Interviewer: How does a binder grip a site where greasy methionines and leucines lie beside charged and polar side chains?

Designer: It has to cover the former without stranding the latter away from water or a partner. Here the target is the hydrogenase maturation factor HypA from Synergistota, and the binder is a nanobody. All structures and outcomes come from computer prediction, not measurement.

Interviewer: The target sequence is: MHEMSIVEALMEQIMKMAEEGKWEAVTRVRLKVGVMRQIVPDILEFCFEVASKGTIMEGAVLDIEEVPLSIKCDECGYEWDDKEFLGLCPKCNSIDVNVLNGMELELTNLEVEIRNAEACGR

The starting nanobody, numbered sequentially rather than by an antibody scheme, is: QVQLVETGGGLVQPGGSLKLSCAASGSTFSIYLMGWYRQAPGKQRELVATMYSDGNTNSEDSVKGRFTISRDNAKNTVYLQMNSLKPEDTAVYYCNALDTSAGNKIYWGQGTQVTVSS

A model of the two together, with the target as the first chain:
């Protein structure tokens, strides 16, 4: 399952950061996901819930921001939001286009709990 | 800098099968995914199936169990095996590729017509 592969890679990255930062828990994971990645958000959330059990991420919220497709034509320079996934310049019919937005797969923020500072006086 | 050529379309009776091919040439090493889309007369282009660079695949619910996407990495070719074809599957079928190199590019083929009619 493509979404599970993404979750596994994401969790590996987060666990490495958690080891270095000595985090006790992760409470929120924020992602930006472009629509051209062809990722189903509900499936990604389910895969994350399953994979996070028994880890410091158990019970964490996975916030997914889905980024729509925006495109620039490399032939004529026209820019548009391609909500229909056509990838075809509406001005000149060129298929030589550049994706400005819609290919994101980014960990944008983590909310974590860190081990307490010492409680002792001096 | 990627060129895509679709083949394998044609006229077929309901219940029949076709196998579409999409051959990619040029600088293909940065391709993140290749997808099959279709556009019926008077309708928007819609996603049919996806082949990711990691070898995972996905198919839309309307074709799940009937259509299978596969890949021959040696030929840089993606296939769409279409079984149990219905008149509703009549459309122009397009292949695309997403290249994640600098400039993020979408490449489209010219399309191949599939007609399911008795």
């Amino acid at each position: 399952m493509h979404e599970m592969s993404i979750v596994e890679a994401l969790m590996e990255q987060i666990m490495k950061m958690a080891e270095e930062g000595k985090w006790e828990a992760v409470t929120r994971v924020r992602l930006k996901v472009g629509v051209m990645r062809q990722i189903v958000p509900d499936i990604l959330e389910f895969c994350f819930e399953v994979a996070s059990k028994g880890t410091i991420m158990e019970g964490a919220v996975l916030d997914i921001e889905e980024v729509p497709l925006s495109i620039k034509c490399d032939e004529c320079g026209y820019e548009w939001d391609d909500k229909e996934f056509l990838g075809l310049c509406p001005k000149c019919n060129s298929i030589d286009v550049n994706v400005l937005n819609g290919m994101e797969l980014e960990l944008t923020n983590l909310e974590v709990e860190i081990r307490n500072a010492e409680a002792c006086g001096r | 800098q990627v060129q895509l050529v679709e083949t394998g379309g044609g006229l077929v009776q309901p219940g029949g099968s076709l196998k579409l091919s999409c051959a990619a040439s040029g600088s293909t090493f940065s391709i993140y995914l290749m997808g099959w889309y279709r556009q019926a007369p008077g309708k928007q282009r819609e996603l049919v199936a996806t082949m990711y660079s990691d070898g995972n695949t996905n198919s839309e619910d309307s074709v799940k169990g009937r259509f299978t996407i596969s890949r021959d990495n040696a030929k840089n070719t993606v296939y769409l095996q279409m079984n149990s074809l219905k008149p509703e599957d009549t459309a122009v079928y397009y292949c695309n590729a997403l290249d994640t190199s600098a400039g993020n590019k979408i490449y489209w083929g010219q399309g191949t017509q599939v007609t399911v009619s008795s």

Each design modifies the best so far, the incumbent. What do the binder replacements Asn56Tyr and Leu98Arg do?

Designer: Predicted affinity is lower. In the incumbent, Asn56 in CDR2 rests against the target's His2, and Leu98 in CDR3 against its Met36 and Met103. Charge may suit those methionines poorly, but no reliable pose emerges to show it.

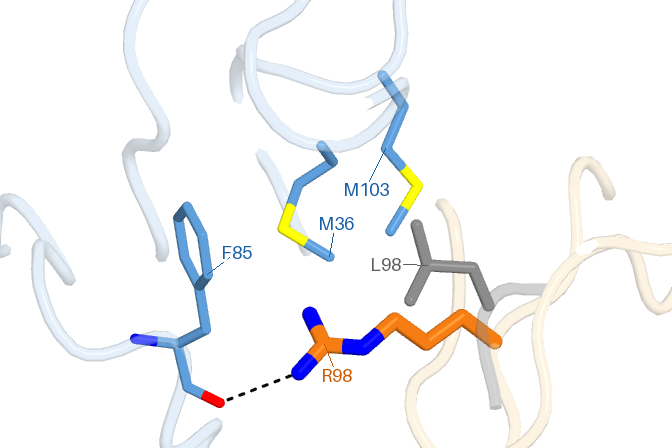
Leu98Arg near target Met36, Phe85 and Met103, with the old side chain gray, the new one orange and the target blue. In every panel, a dashed line is a polar contact in that particular model; the description keeps to bonds found in a majority of the models.

Interviewer: What about Ser30Asn with Tyr32Phe, in CDR1?

Designer: The design ranks worse. Ser30 has no consistent contact, while Tyr32 hydrogen-bonds to the target's His2 and Arg37. Phenylalanine lacks the hydroxyl, but with the pose uncertain, neither replacement can be blamed alone.

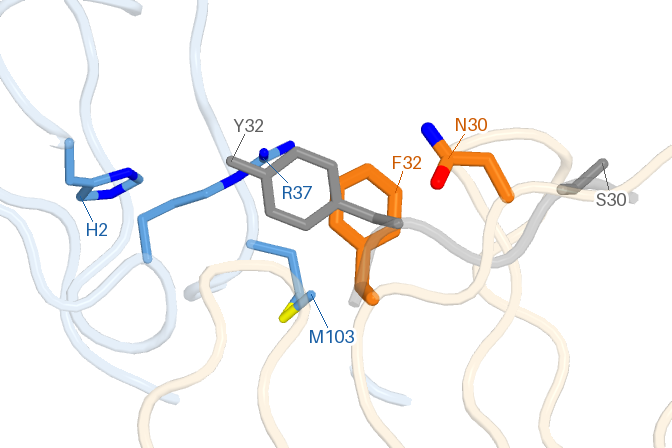
Tyr32Phe and Ser30Asn with target His2, Arg37 and Met103.

Interviewer: And Leu98Arg paired with Gly103Ser?

Designer: It comes out behind in the prediction, with no dependable pose. The binder's Gly103 only grazes the target's Asn98 and Val99. Both designs carrying Arg98 lose, which casts suspicion on that charge.

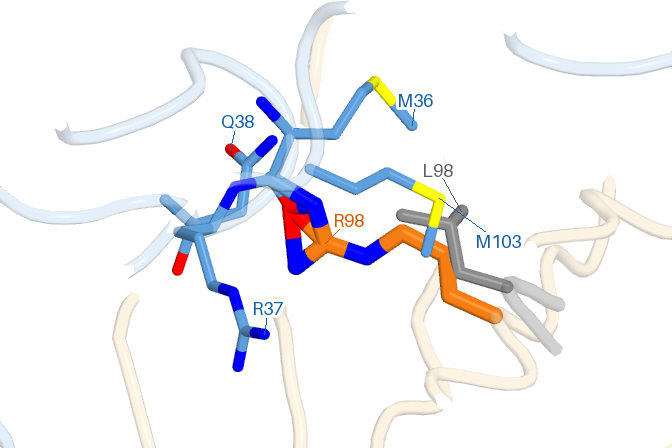
Leu98Arg with target Met36, Arg37, Gln38 and Met103.

Interviewer: Suppose the replacements are Leu98Glu and Thr100Ile?

Designer: The predicted effect is negative. Both original residues lean on the target's Met103. The new arrangement is unclear, but burying a carboxylate against methionine would plausibly be costly.

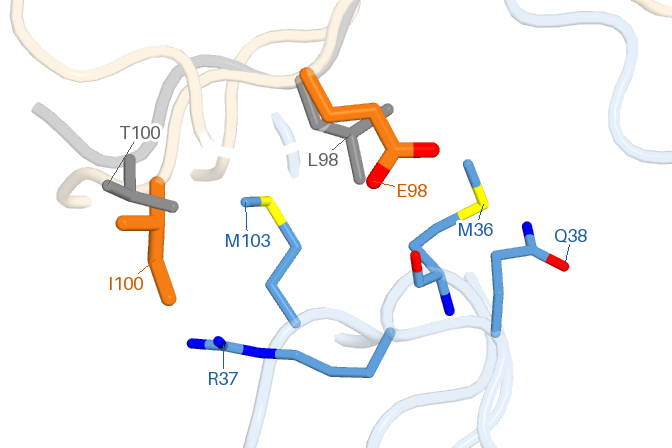
Thr100Ile and Leu98Glu, laid onto the earlier pose, with target Met36, Arg37, Gln38 and Met103.

Interviewer: How do Tyr52Gln and Asn104Tyr fare?

Designer: This is expected to be a weaker binder. Tyr52 lies against the target's His2 and Gln38 and bonds to the Gln38 backbone. Asn104 touches target Met103 and pairs backbones with Val99. Losing the ring at 52 may matter, though the variant cannot be placed reliably.

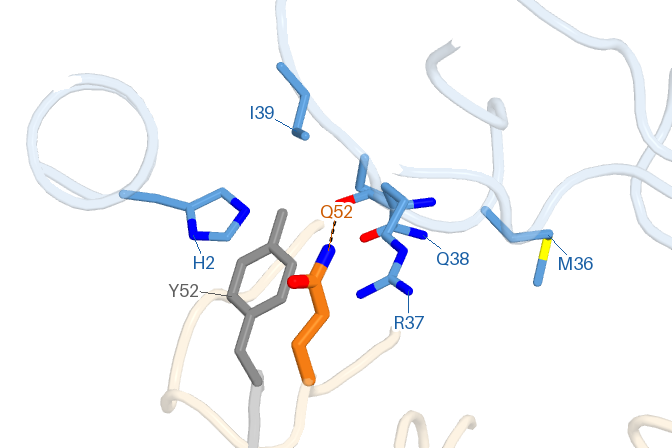
Tyr52Gln with target His2, Met36, Arg37, Gln38 and Ile39.

Interviewer: What happens with Tyr52Phe and Thr100Asp?

Designer: Predicted affinity is higher, making this the incumbent. Phe52 gives up the hydrogen bond but still covers the target's His2 and Gln38. Asp100 trades contact with Met103 for a salt bridge to the target's Arg37. That pairing may outweigh losses elsewhere, including the binder's Lys105 bridge to target Asp96, although neither replacement is tested alone.

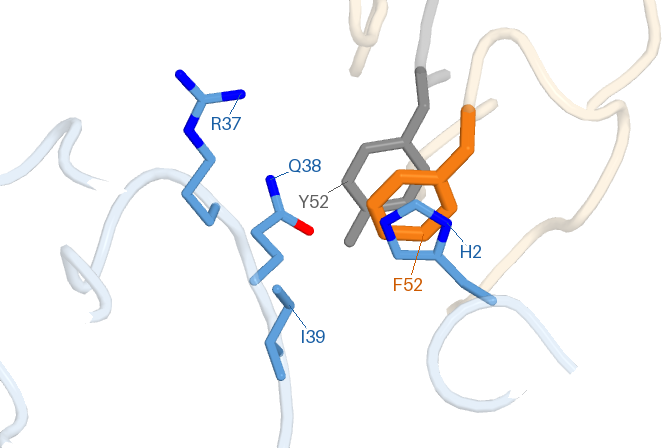
Tyr52Phe with target His2, Arg37, Gln38 and Ile39.

Interviewer: From there, Tyr32Gly and Asn96Tyr?

Designer: The design ranks far worse and has no trustworthy pose. Glycine removes a ring that sits against the target's His2 and Arg37, probably leaving a gap. The binder's Asn96 merely brushes target Met36, so tyrosine's effect there is unclear.

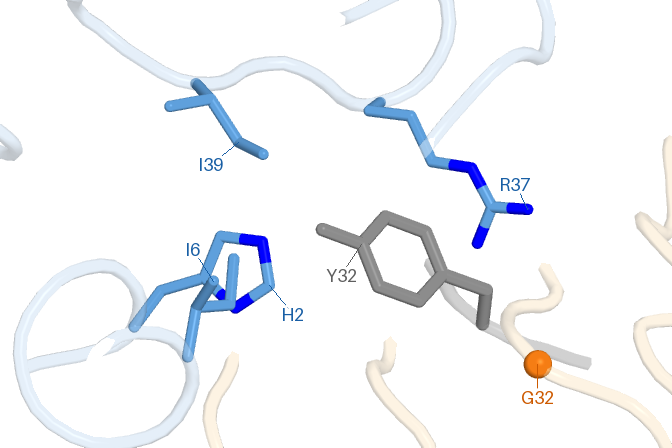
Tyr32Gly with target His2, Ile6, Arg37 and Ile39.

Interviewer: And Asn104Pro with Ile106Glu, in CDR3?

Designer: Predicted affinity is much lower. Asn104 contacts the target's Met103, and Ile106 nestles among its Met36, Val99 and Met103. Glutamate would bring charge into that oily patch and proline could distort the loop, but no firm pose supports either explanation.

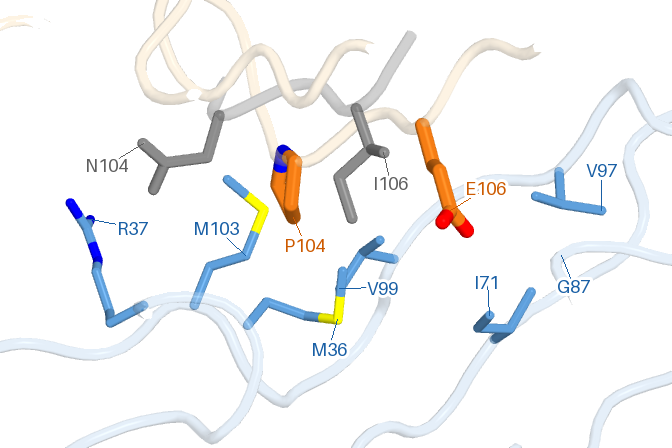
Ile106Glu and Asn104Pro with target Met36, Arg37, Ile71, Gly87, Val97, Val99 and Met103.

Interviewer: What follows from Leu33Ile and Asp54Gly?

Designer: It falls far behind in the prediction, with its placement unresolved. Leu33 touches the target's Gln38, and Asp54 hydrogen-bonds to its His2. Glycine cannot make that side-chain bond, while isoleucine's earlier branch might fit differently.

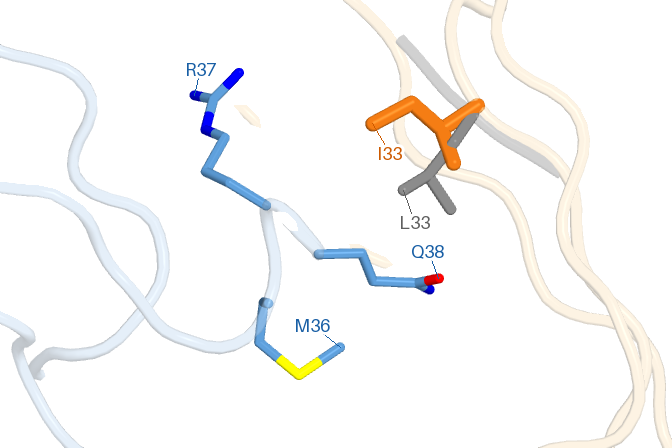
Leu33Ile, laid onto the earlier pose, with target Met36, Arg37 and Gln38.

Interviewer: How about Asn96Gln and Leu98Tyr?

Designer: The design ranks worse. Gln96 stays peripheral, skimming the target's Met36 and Phe85. Tyr98 keeps leucine's contact with Met103 but loses Met36. Poorer coverage of the methionines may be the cause, even though the binder's Lys105 regains its salt bridge and Trp108 reaches target Ile95.

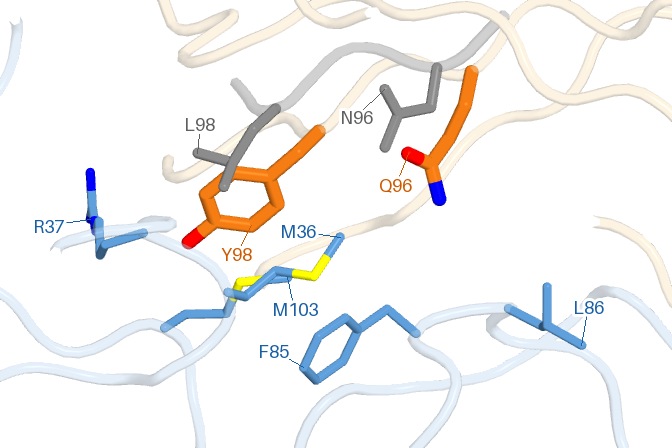
Leu98Tyr and Asn96Gln with target Met36, Arg37, Phe85, Leu86 and Met103.

Interviewer: And Phe52Gln with Asn104Tyr?

Designer: A much weaker binder is expected, and no convincing pose appears. The ring against the target's His2 and Gln38 goes, while a bulky one arrives where Asn104 meets target Met103. Gln52 and Tyr104 only occur together, so their effects cannot be separated.

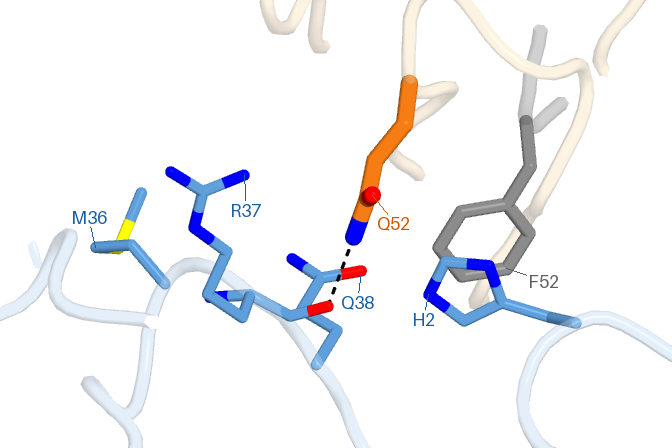
Phe52Gln with target His2, Met36, Arg37 and Gln38.

Interviewer: What of Asp54Tyr and Asn56His?

Designer: The predicted effect is strongly negative. Asp54 bonds to the target's His2, while Asn56 touches His2 and bonds to the Met1 backbone. Two rings might crowd this end of the target, though the variant's position is uncertain.

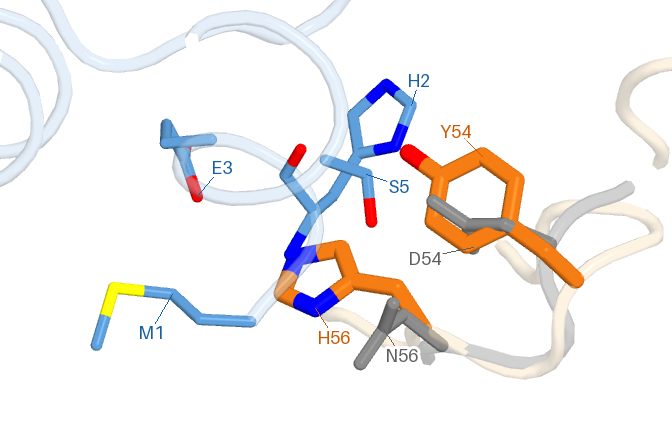
Asn56His and Asp54Tyr, laid onto the earlier pose, with target Met1, His2, Glu3 and Ser5.

Interviewer: And Tyr32Glu with Asp99Ile?

Designer: It ranks far worse, without a credible pose. The binder's Asp99 hardly reaches target Met103. Glutamate might seem a match for the target's Arg37, but like glycine it removes the ring at 32, which may be the greater loss.

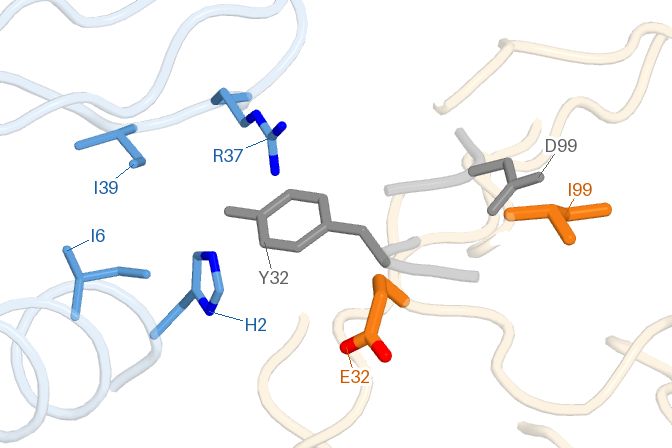
Tyr32Glu and Asp99Ile with target His2, Ile6, Arg37 and Ile39.

Interviewer: What do Tyr32Phe and Leu98Trp give?

Designer: Predicted affinity is much higher, and this becomes the incumbent. Phe32 gives up tyrosine's hydrogen bonds and settles against the target's Met36, Arg37 and Met103. Trp98 keeps both methionines and extends to Leu69 and Gly87. In the binder's framework, Tyr37 gains a bond to the target's Phe85 backbone, while Thr50 loses Gln38. Broader nonpolar coverage probably helps, but Tyr32Phe also appears in a losing design, so its value may depend on its companions.

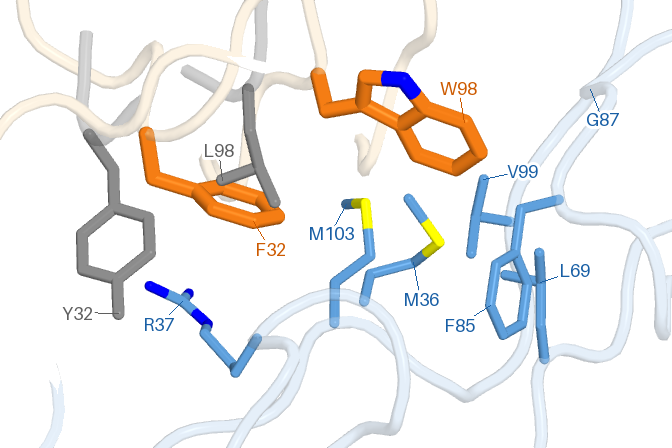
Leu98Trp and Tyr32Phe with target Met36, Arg37, Leu69, Phe85, Gly87, Val99 and Met103.

Interviewer: From that design, Leu33Gln and Phe52Trp?

Designer: It comes out far behind in the prediction. Gln33, like leucine, makes only glancing contact around the target's Met36 and Gln38. Trp52 still covers His2 and Gln38, adding hydrogen bonds to His2 and the Arg37 backbone, and the binder's Asn56 changes partners. These contacts do not explain the drop.

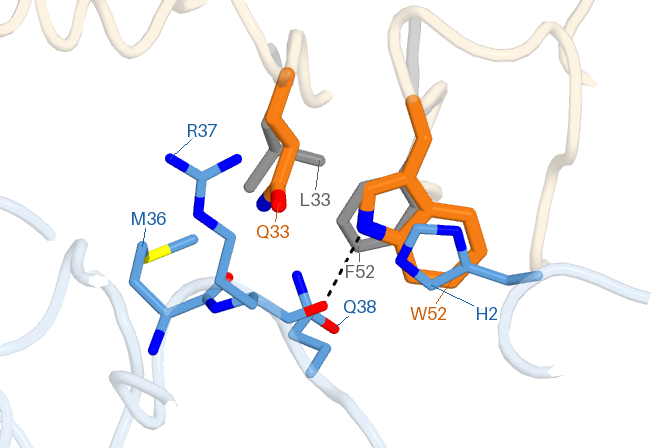
Phe52Trp and Leu33Gln with target His2, Met36, Arg37 and Gln38.

Interviewer: And Leu33Arg with Asn56Ala?

Designer: This is expected to be a stronger binder, so it takes over as incumbent. Where leucine only grazes the target, Arg33 lies along Met36 and hydrogen-bonds to its backbone and to Gln38. Ala56 loses a bond to the target's His2 backbone but stays in contact. Arginine's reach is a plausible reason, though alanine may contribute.

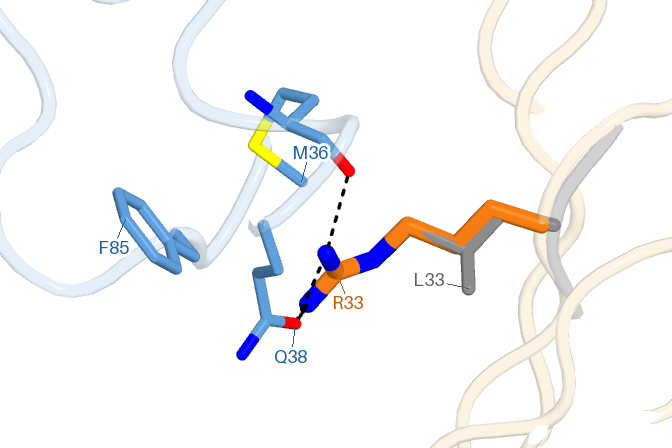
Leu33Arg with target Met36, Gln38 and Phe85.

Interviewer: Which design is best overall?

Designer: That one, which ranks far better than the start and has a confidently predicted interface. It carries Tyr32Phe, Leu33Arg, Tyr52Phe, Asn56Ala, Leu98Trp and Thr100Asp.

Its sequence is: QVQLVETGGGLVQPGGSLKLSCAASGSTFSIFRMGWYRQAPGKQRELVATMFSDGATNSEDSVKGRFTISRDNAKNTVYLQMNSLKPEDTAVYYCNAWDDSAGNKIYWGQGTQVTVSS

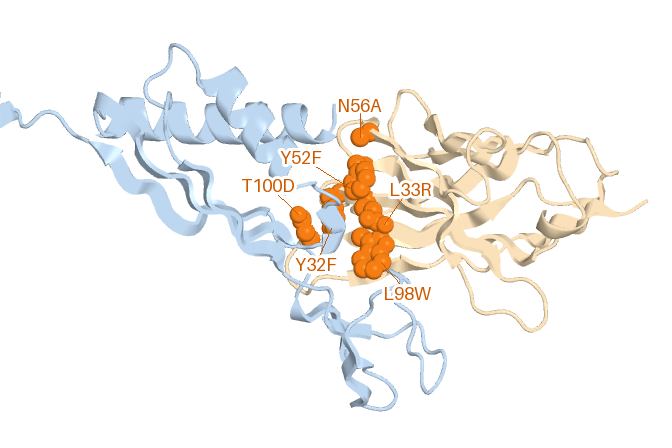
The whole final complex, with the target pale blue, the binder pale orange and side chains that differ from the start as orange spheres.

Interviewer: So what does this target want?

Designer: With the caution that replacements come in pairs, the predictions favor nonpolar cover for the target's Met36, Val99 and Met103, supplied collectively by the binder's Phe32, Trp98 and Ile106. Phe52 offers a flat face to the target's His2, Arg37 and Gln38.

Around that core, they favor well-matched polar partners: Asp100 for the target's Arg37, Asp54 for its His2, and Arg33 for its Met36 backbone and Gln38. A small residue suffices at binder position 56. They disfavor designs that put charge at 98 or 106, remove the ring at 32 or 52, or add rings at 54, 56 or 104. Extra hydrogen bonds alone do not ensure higher predicted affinity.